# A nanobody against a Barwin domain protein from Tremella mesenterica

Our starting design was a nanobody of 119 residues, seated across the loops and a short helical stretch of a Barwin domain-containing protein from Tremella mesenterica.

The target sequence: MISTQIIFIMLVTTAWAAPTKTIMERATHTGRGVWYLPGGTPGIPSGTPGTCGYTNTNQDLVVGLSPQLFPEDDFCGRTVVITNTNNNFTATAQVVNECTTFLCPSTDDIEMSTTLFTTLGGYLIFGTFPVIWNFE

The starting nanobody: QVQLVESGGGLVQAGGTLKLSCAASGSIGSLFYMAWYRQAPGKQRELVASILRNGITDYADSVKGRFTISKDNAENTLYLRMNSLKPEDTAVYYCKARALVGGPVKAYWGQGTQVTVSS

The predicted pose of the binder on its target:
Amino acid sequence: MISTQIIFIMLVTTAWAAPTKTIMERATHTGRGVWYLPGGTPGIPSGTPGTCGYTNTNQDLVVGLSPQLFPEDDFCGRTVVITNTNNNFTATAQVVNECTTFLCPSTDDIEMSTTLFTTLGGYLIFGTFPVIWNFE
Amino acid sequence: QVQLVESGGGLVQAGGTLKLSCAASGSIGSLFYMAWYRQAPGKQRELVASILRNGITDYADSVKGRFTISKDNAENTLYLRMNSLKPEDTAVYYCKARALVGGPVKAYWGQGTQVTVSS
């Protein structure tokens, strides 16, 4: 008797595929979100790629991560989910840069395009807000 | 495919100077980012300095004013000049590069070179 139980068991075994994610990929990161200009200062020629080799505008939903994360895995091109903990606004973004040590002094700090920053309810004049974020 | 080979490490007294080199070979025309990382015993690998194709640099706060990253005119060799060395600079130093190889970004690492700073 081939029953729905056999199909159910087969689906359960496919759900047990070996984990591929590191501790950093599974962790919730708690830090400061800061804005930056991936497209460069307005009125100055831009189009120079960041450290991940993408050419972005300030309107792209993009982030840079601390260089301290990259020895474990190259996170260029990964998607992150970011929450502004002051207002609980949430957005997704693509990793396109290694943040400078000036902007991201802590491992869990994250830099955001100005458009992403304001989408998450930040005001550019205040410069930062507290975040949690995860790799998707 | 890119290969990175570090050299120039060694033993030096505190206050001394070393110059590290990283020779790049293979498909090097697509390189757009190079960096030095270091790893001290029992610690995670950390950024020391980086340089983009356009010459923009970044430095860890712990090395600002003492270390200088540069690359030669042919862009085949990355350098790290380390002045005023401290025992805290003792680590294995790694060269890193990124390239666009037919689409996705790829990262390459060298084997590392040991720097030991005696007090």

Every structure here was predicted, and every verdict on binding came from scoring those predicted interfaces rather than from experiment. Residues are numbered sequentially along each chain, not by an antibody scheme.

Let us begin with how the nanobody sat. Its framework residues Y37, R45, L47 and W109 covered the target's helical P67, Q68 and P71. From CDR1 and CDR2, F32, Y33, L52 and N54 lay along the target loop from T48 to G53, while D58 and Y59 reached the target's T100 and T101. CDR3 brought K96 and R98 up to the target's acidic E98, with R98 also reaching its D74.

A script chose the mutations, always making them on the top-ranked design at that point, which I will call the incumbent.

## Around the target's T51, E98 and T101

The first design combined Y33G in CDR1 with A107Y in CDR3, and it ranked far lower than the start. The binder's Y33 had rested against target T51 and E98, hydrogen bonding to the latter, and its A107 had touched target D74. The variant could not be placed reliably on the target. Removing a ring may have left a hollow, or adding one may have crowded D74; the pair cannot tell us which.

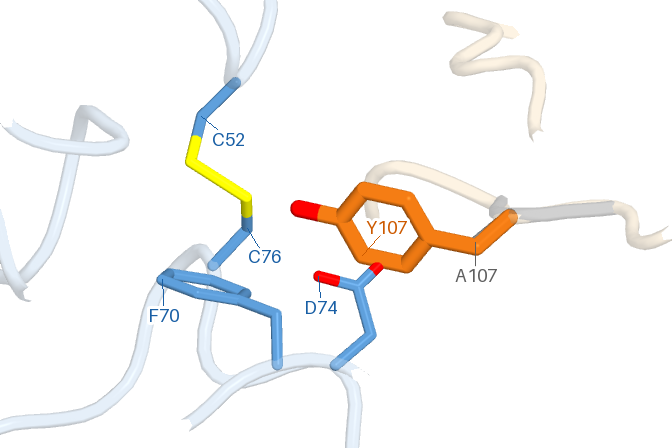
A107Y laid onto the earlier pose near target C52, F70, D74 and C76, with the old side chain gray, the new one orange and target residues blue. These views use one predicted model apiece and draw its polar contacts as dashes; only those that persist from model to model count as bonds in the text.

Next came Y59N in CDR2 with R98K in CDR3, together predicted to diminish binding sharply. The binder's Y59 had used only its backbone to bond to target T101. Its R98 had formed salt bridges with target D74 and E98, bonded to the T51 backbone and leaned on F70 and C76. No dependable pose remained. Lysine keeps the charge but lacks arginine's broad hydrogen-bonding head, a plausible cause, though Y59N may have contributed.

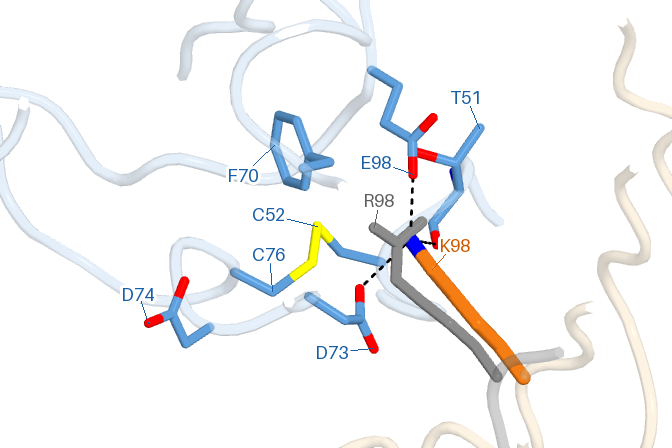
R98K among target T51, F70, D74, C76 and E98.

With F32E in CDR1 and N54D in CDR2, the nanobody was much less likely to bind, by the model. F32 had covered target T51, C52 and G53, whereas the glutamate only grazed P49. The aspartate kept just a trace of the contact with target T48. Elsewhere, the binder's V105 reached target G53 and its R98 left C76. I would infer that carboxylates, which are costly to take out of water, were poorly matched to this uncharged loop.

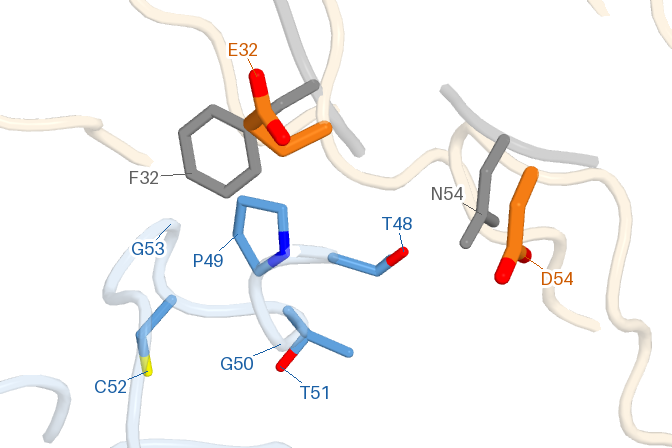
F32E and N54D beside the target loop from T48 to G53.

Y33D, made alone, was expected to reduce affinity greatly. The tyrosine's contacts with target T51 and E98 gave way to an uncertain placement of the whole nanobody. Aspartate is probably too short to fill the ring's space, and it would bring negative charge toward the acidic E98.

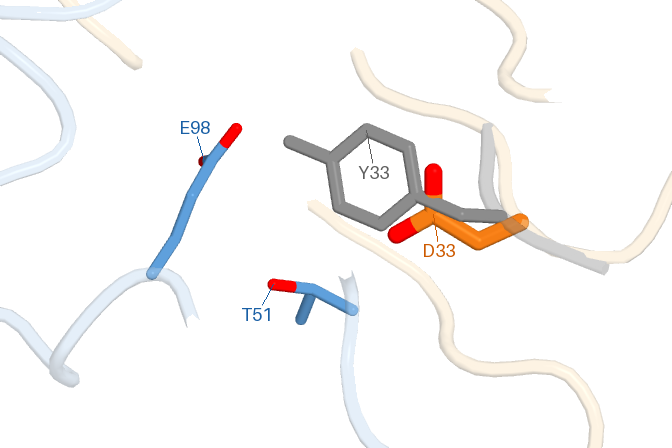
Y33D laid onto the earlier pose, with target T51 and E98.

Another single mutation, R98I, ranked far below the incumbent, again without a trustworthy pose. Isoleucine can supply neither the salt bridges to target D74 and E98 nor a side-chain hydrogen bond to the T51 backbone. Here we have the arginine tested in isolation, and the result suggests that this acidic patch needed a long, positive partner.

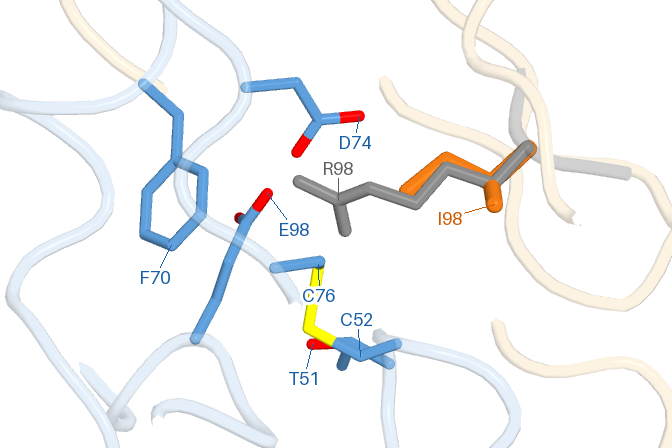
R98I laid onto the earlier pose, with target T51, F70, D74, C76 and E98.

Within CDR2, L52R together with D58W was predicted to diminish binding severely. The binder's L52 had sat against target T51, and its D58 had touched target T100 while bonding to the T101 backbone. The model found no settled arrangement for the variant. Tryptophan could not be expected to reproduce that small carboxylate's bond, and arginine added a charge beside T51, so either could be responsible.

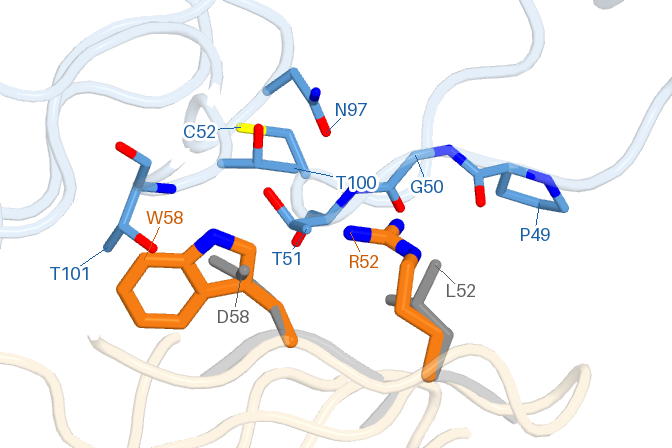
L52R and D58W laid onto the earlier pose, near target P49, T51, T100 and T101.

The design carrying F32Y and D58P also ranked far lower, and its position on the target was unresolved. The first mutation added only a hydroxyl to the ring that had covered target T51 to G53. The second removed the carboxylate facing target T101 and constrained the binder's backbone. Proline looks the more disruptive change, but that is a chemical guess.

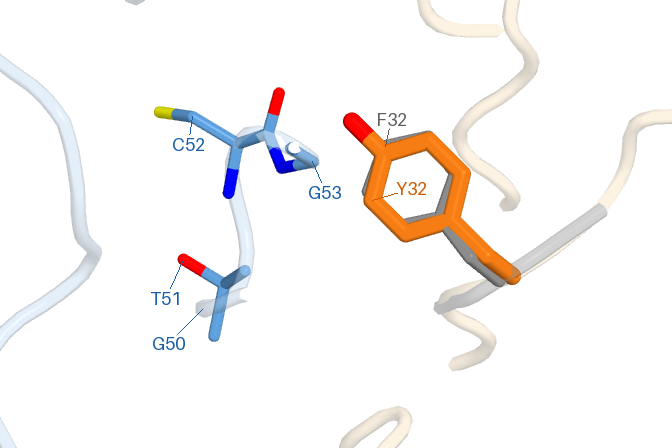
F32Y laid onto the earlier pose, with target G50, T51, C52 and G53.

For L100Q in CDR3, predicted binding was essentially unchanged. Neither the leucine nor the glutamine made lasting contact with the target, which presumably explains the indifference. The mutation was not kept.

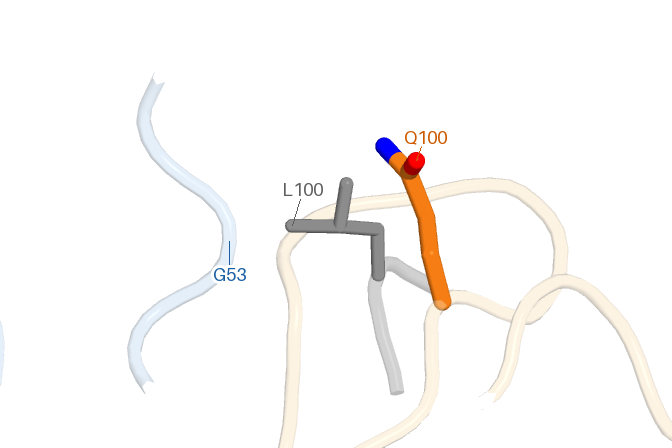
L100Q near target G53.

Pairing Y33G with D58H made the nanobody far less likely to bind, by the model, and left no reliable pose. Glycine removed the ring from target T51 and E98, while histidine replaced the carboxylate that had bonded to target T101. Since both sites changed at once, we cannot divide the loss between them.

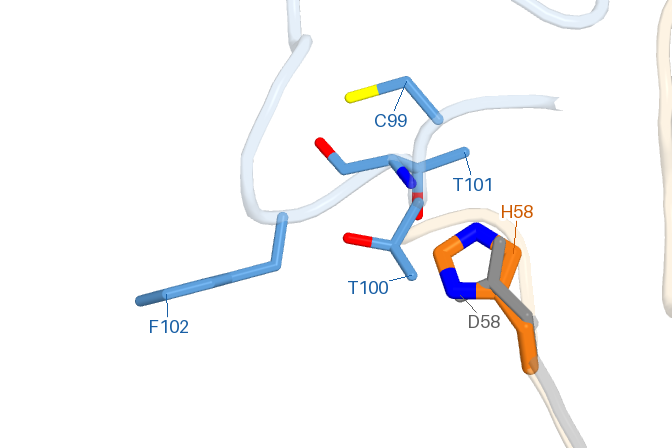
D58H laid onto the earlier pose, beside target C99, T100, T101 and F102.

Y33E on its own was expected to reduce affinity steeply, and this complex could not be modelled with confidence either. Glutamate reaches farther than aspartate, but it still offers target T51 no flat surface and would still repel target E98. The starting design remained the incumbent.

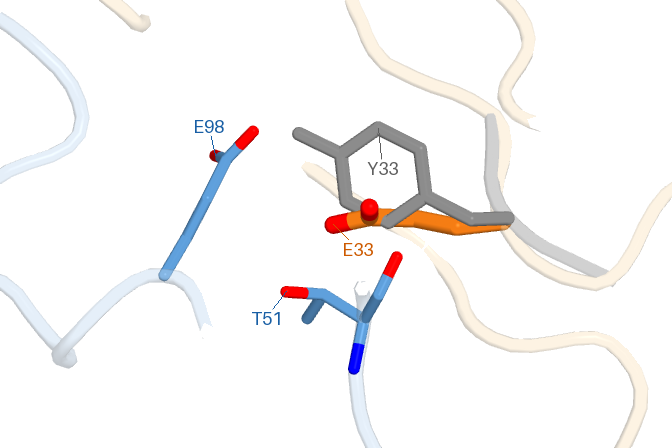
Y33E laid onto the earlier pose, with target T51 and E98.

## Along the target loop from I44 to Y54

N54Y in CDR2, joined by V105S in CDR3, was predicted to boost binding. Where the asparagine had touched only target T48, the tyrosine also reached P45. The serine kept valine's contact with target C52 and added a hydrogen bond to the T51 backbone, along with a main-chain bond to C52.

The neighbours shifted too. The binder's I56 met target I44 and its L100 met G53, while its L52 drew back from T51. Its R98 now rested on T51, but lost the backbone bond there and the contact with C76. A ring against proline and a hydroxyl against exposed backbone both make chemical sense, though neither was tested alone. This design became the incumbent, carrying both mutations forward.

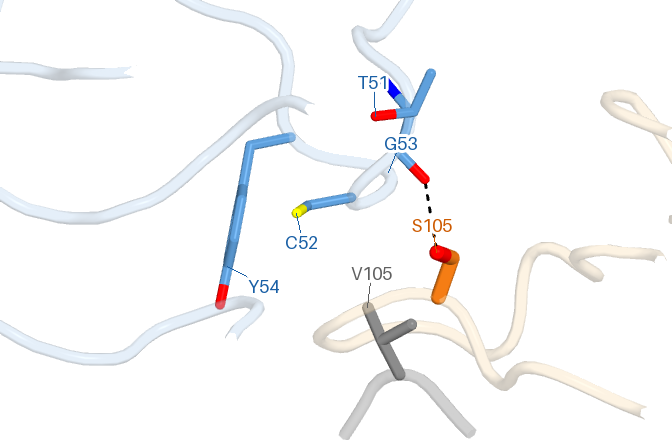
V105S beside target T51, C52, G53 and Y54.

On that background, L52P ranked about level with the incumbent. The leucine had by now been only brushing target T51; the proline made no persistent contact, and the binder's I56 slipped off target I44. Apparently the leucine had been contributing little, and the incumbent stayed.

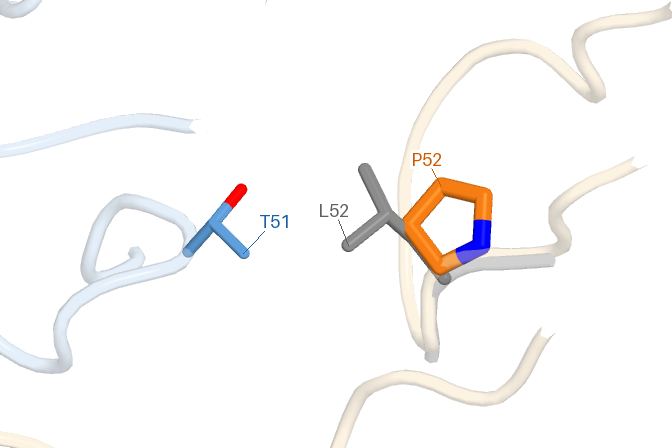
L52P near target T51.

Y33N with D58Q was predicted to diminish binding heavily. In the incumbent, Y33 lay on target T51 and bonded to E98, while D58 touched target T100 and bonded to both the backbone and side chain of T101. The variant had no convincing pose. Both amides can form hydrogen bonds, so polarity alone seemed insufficient for at least one of these sites.

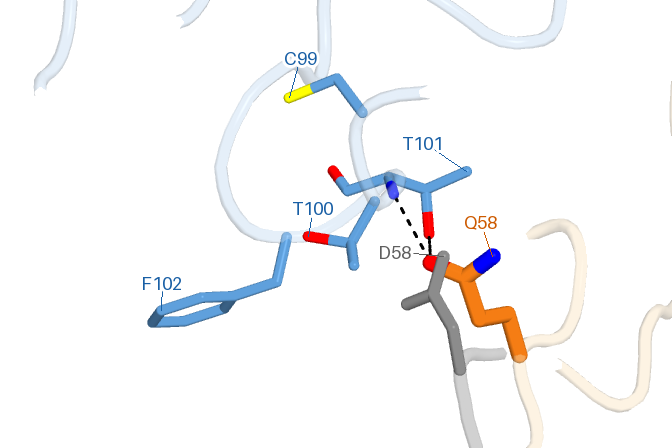
D58Q beside target C99, T100, T101 and F102.

The single mutation L52Y was expected to enhance affinity. In place of leucine's glancing contact with target T51, the tyrosine lay against T48 and hydrogen bonded to the P49 backbone. A longer side chain with a polar tip could apparently reach partners that leucine and proline could not. We carried Y52 forward in the new incumbent.

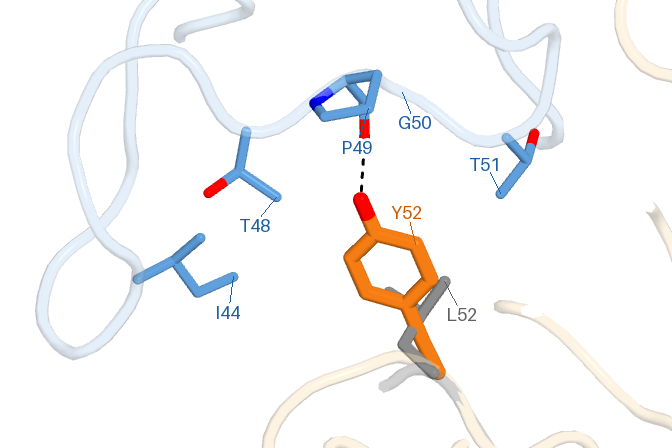
L52Y with target I44, T48, P49, G50 and T51.

## Between the target's P49 and T100

F32L in CDR1 with R53N in CDR2 ranked higher than that incumbent. The leucine maintained phenylalanine's contact with target T51. The binder's R53 had leaned on target P49, whereas the asparagine only skimmed T48 and P49.

The larger change was next door, where the binder's Y52 now touched target T100 and bonded to the backbone of E98 and C99. Meanwhile, the binder's Y33 and Y37 lost their hydrogen bonds to E98. The smaller side chains may have let Y52 settle into a better position, although we cannot credit either one separately. Both were kept in the new incumbent.

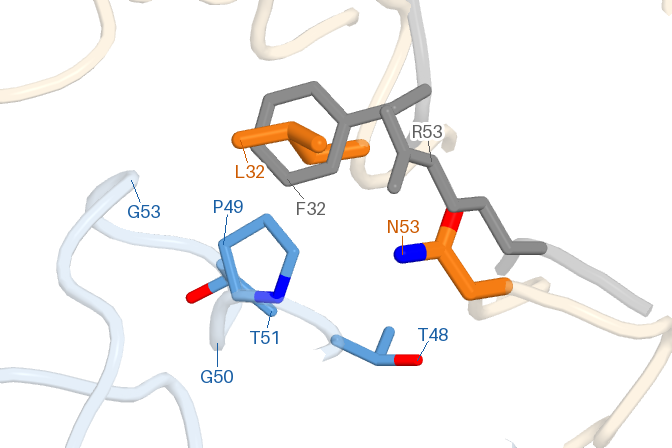
F32L and R53N along target T48, P49, G50, T51 and G53.

The combination of Y54K and R98F was much less likely to bind, by the model. The binder's Y54 had spread across target I44, P45 and T48, and its R98 had bridged to D74 and E98 while bonding to the T51 backbone. No credible pose survived. This design put a charge on a largely nonpolar surface and took one from an acidic patch, and either change could have been costly.

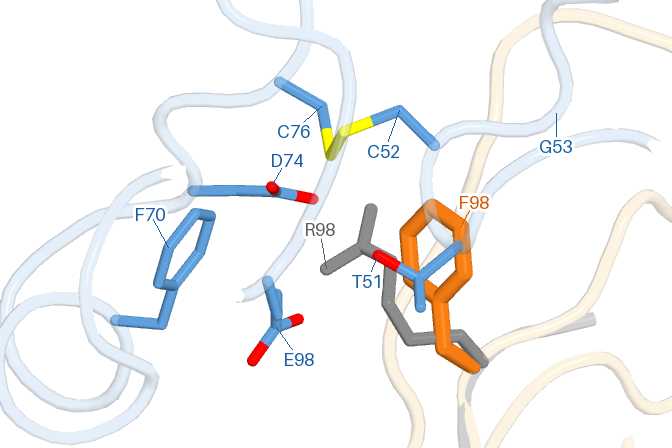
R98F laid onto the earlier pose, among target T51, D74, C76 and E98.

Y52H was predicted to diminish binding. Histidine still touched target T51, but it lost tyrosine's contact with T100 and the bonds to the E98 and C99 backbone. The binder's L32 also left T51, and although its Y33 regained the bond to E98, that did not compensate. The shorter ring probably could not span the gap.

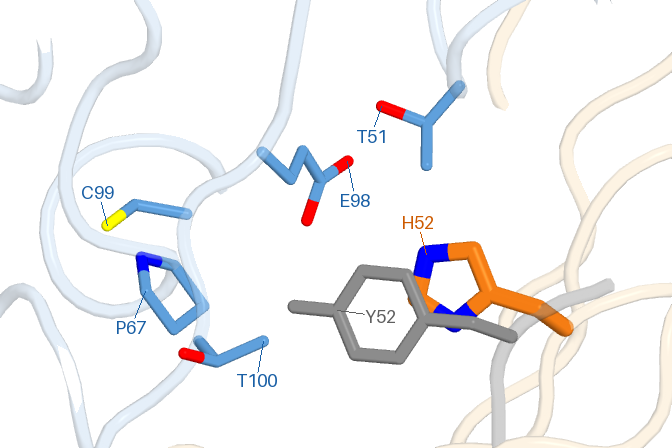
Y52H with target T51, E98, C99 and T100.

Y52F, made together with P104V in CDR3, ranked lower than the incumbent. Phenylalanine held on to target T51 and T100 but had no hydroxyl for the backbone bonds, and valine gave up proline's contact with target Y54. The binder's L32 moved from target T51 to G53, and its S105 traded a bond to the T51 backbone for one to C52. Its Y33 bonded to E98 again, while its R98 lost that salt bridge. The result fits a role for the tyrosine hydroxyl, though P104V prevents a clean test.

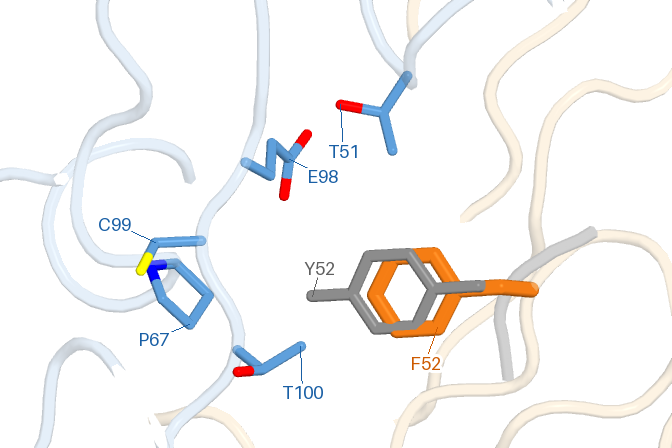
Y52F with target T51, E98, C99 and T100.

## The whole interface

The best design was therefore the one carrying F32L, L52Y, R53N, N54Y and V105S. It ranked far higher than the start, and its interface was predicted with confidence.

Its sequence: QVQLVESGGGLVQAGGTLKLSCAASGSIGSLLYMAWYRQAPGKQRELVASIYNYGITDYADSVKGRFTISKDNAENTLYLRMNSLKPEDTAVYYCKARALVGGPSKAYWGQGTQVTVSS

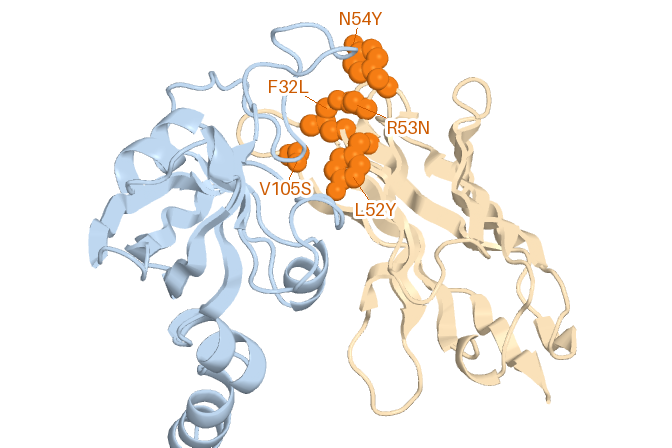
The final complex, with the target pale blue, the binder pale orange and the side chains that differ from the start as orange spheres.

So what does this target want? The predictions favored arginine at binder position 98, alongside K96, facing the target's acidic D74 and E98. They favored tyrosine at 33, probably more for its ring against target T51 than for its hydrogen bond, which the best design did without. Aspartate at 58 suited target T100 and T101, although every replacement came with a second mutation. The framework contacts over target P67 to P71 persisted but were never tested.

The predicted gains came around the target's exposed loops. The clearest was tyrosine at binder position 52, long enough to offer its hydroxyl to the target backbone. In paired mutations, the model also favored tyrosine at 54 over target I44, P45 and T48 with serine at 105 beside T51 and C52, and leucine at 32 with asparagine at 53.

The predictions argued against acids at binder position 33, replacing the arginine at 98, and shortening the tyrosine at 52. Less directly, they discouraged new charges along the target's uncharged loop, where rings, hydrocarbon side chains and well-placed hydroxyls fared better.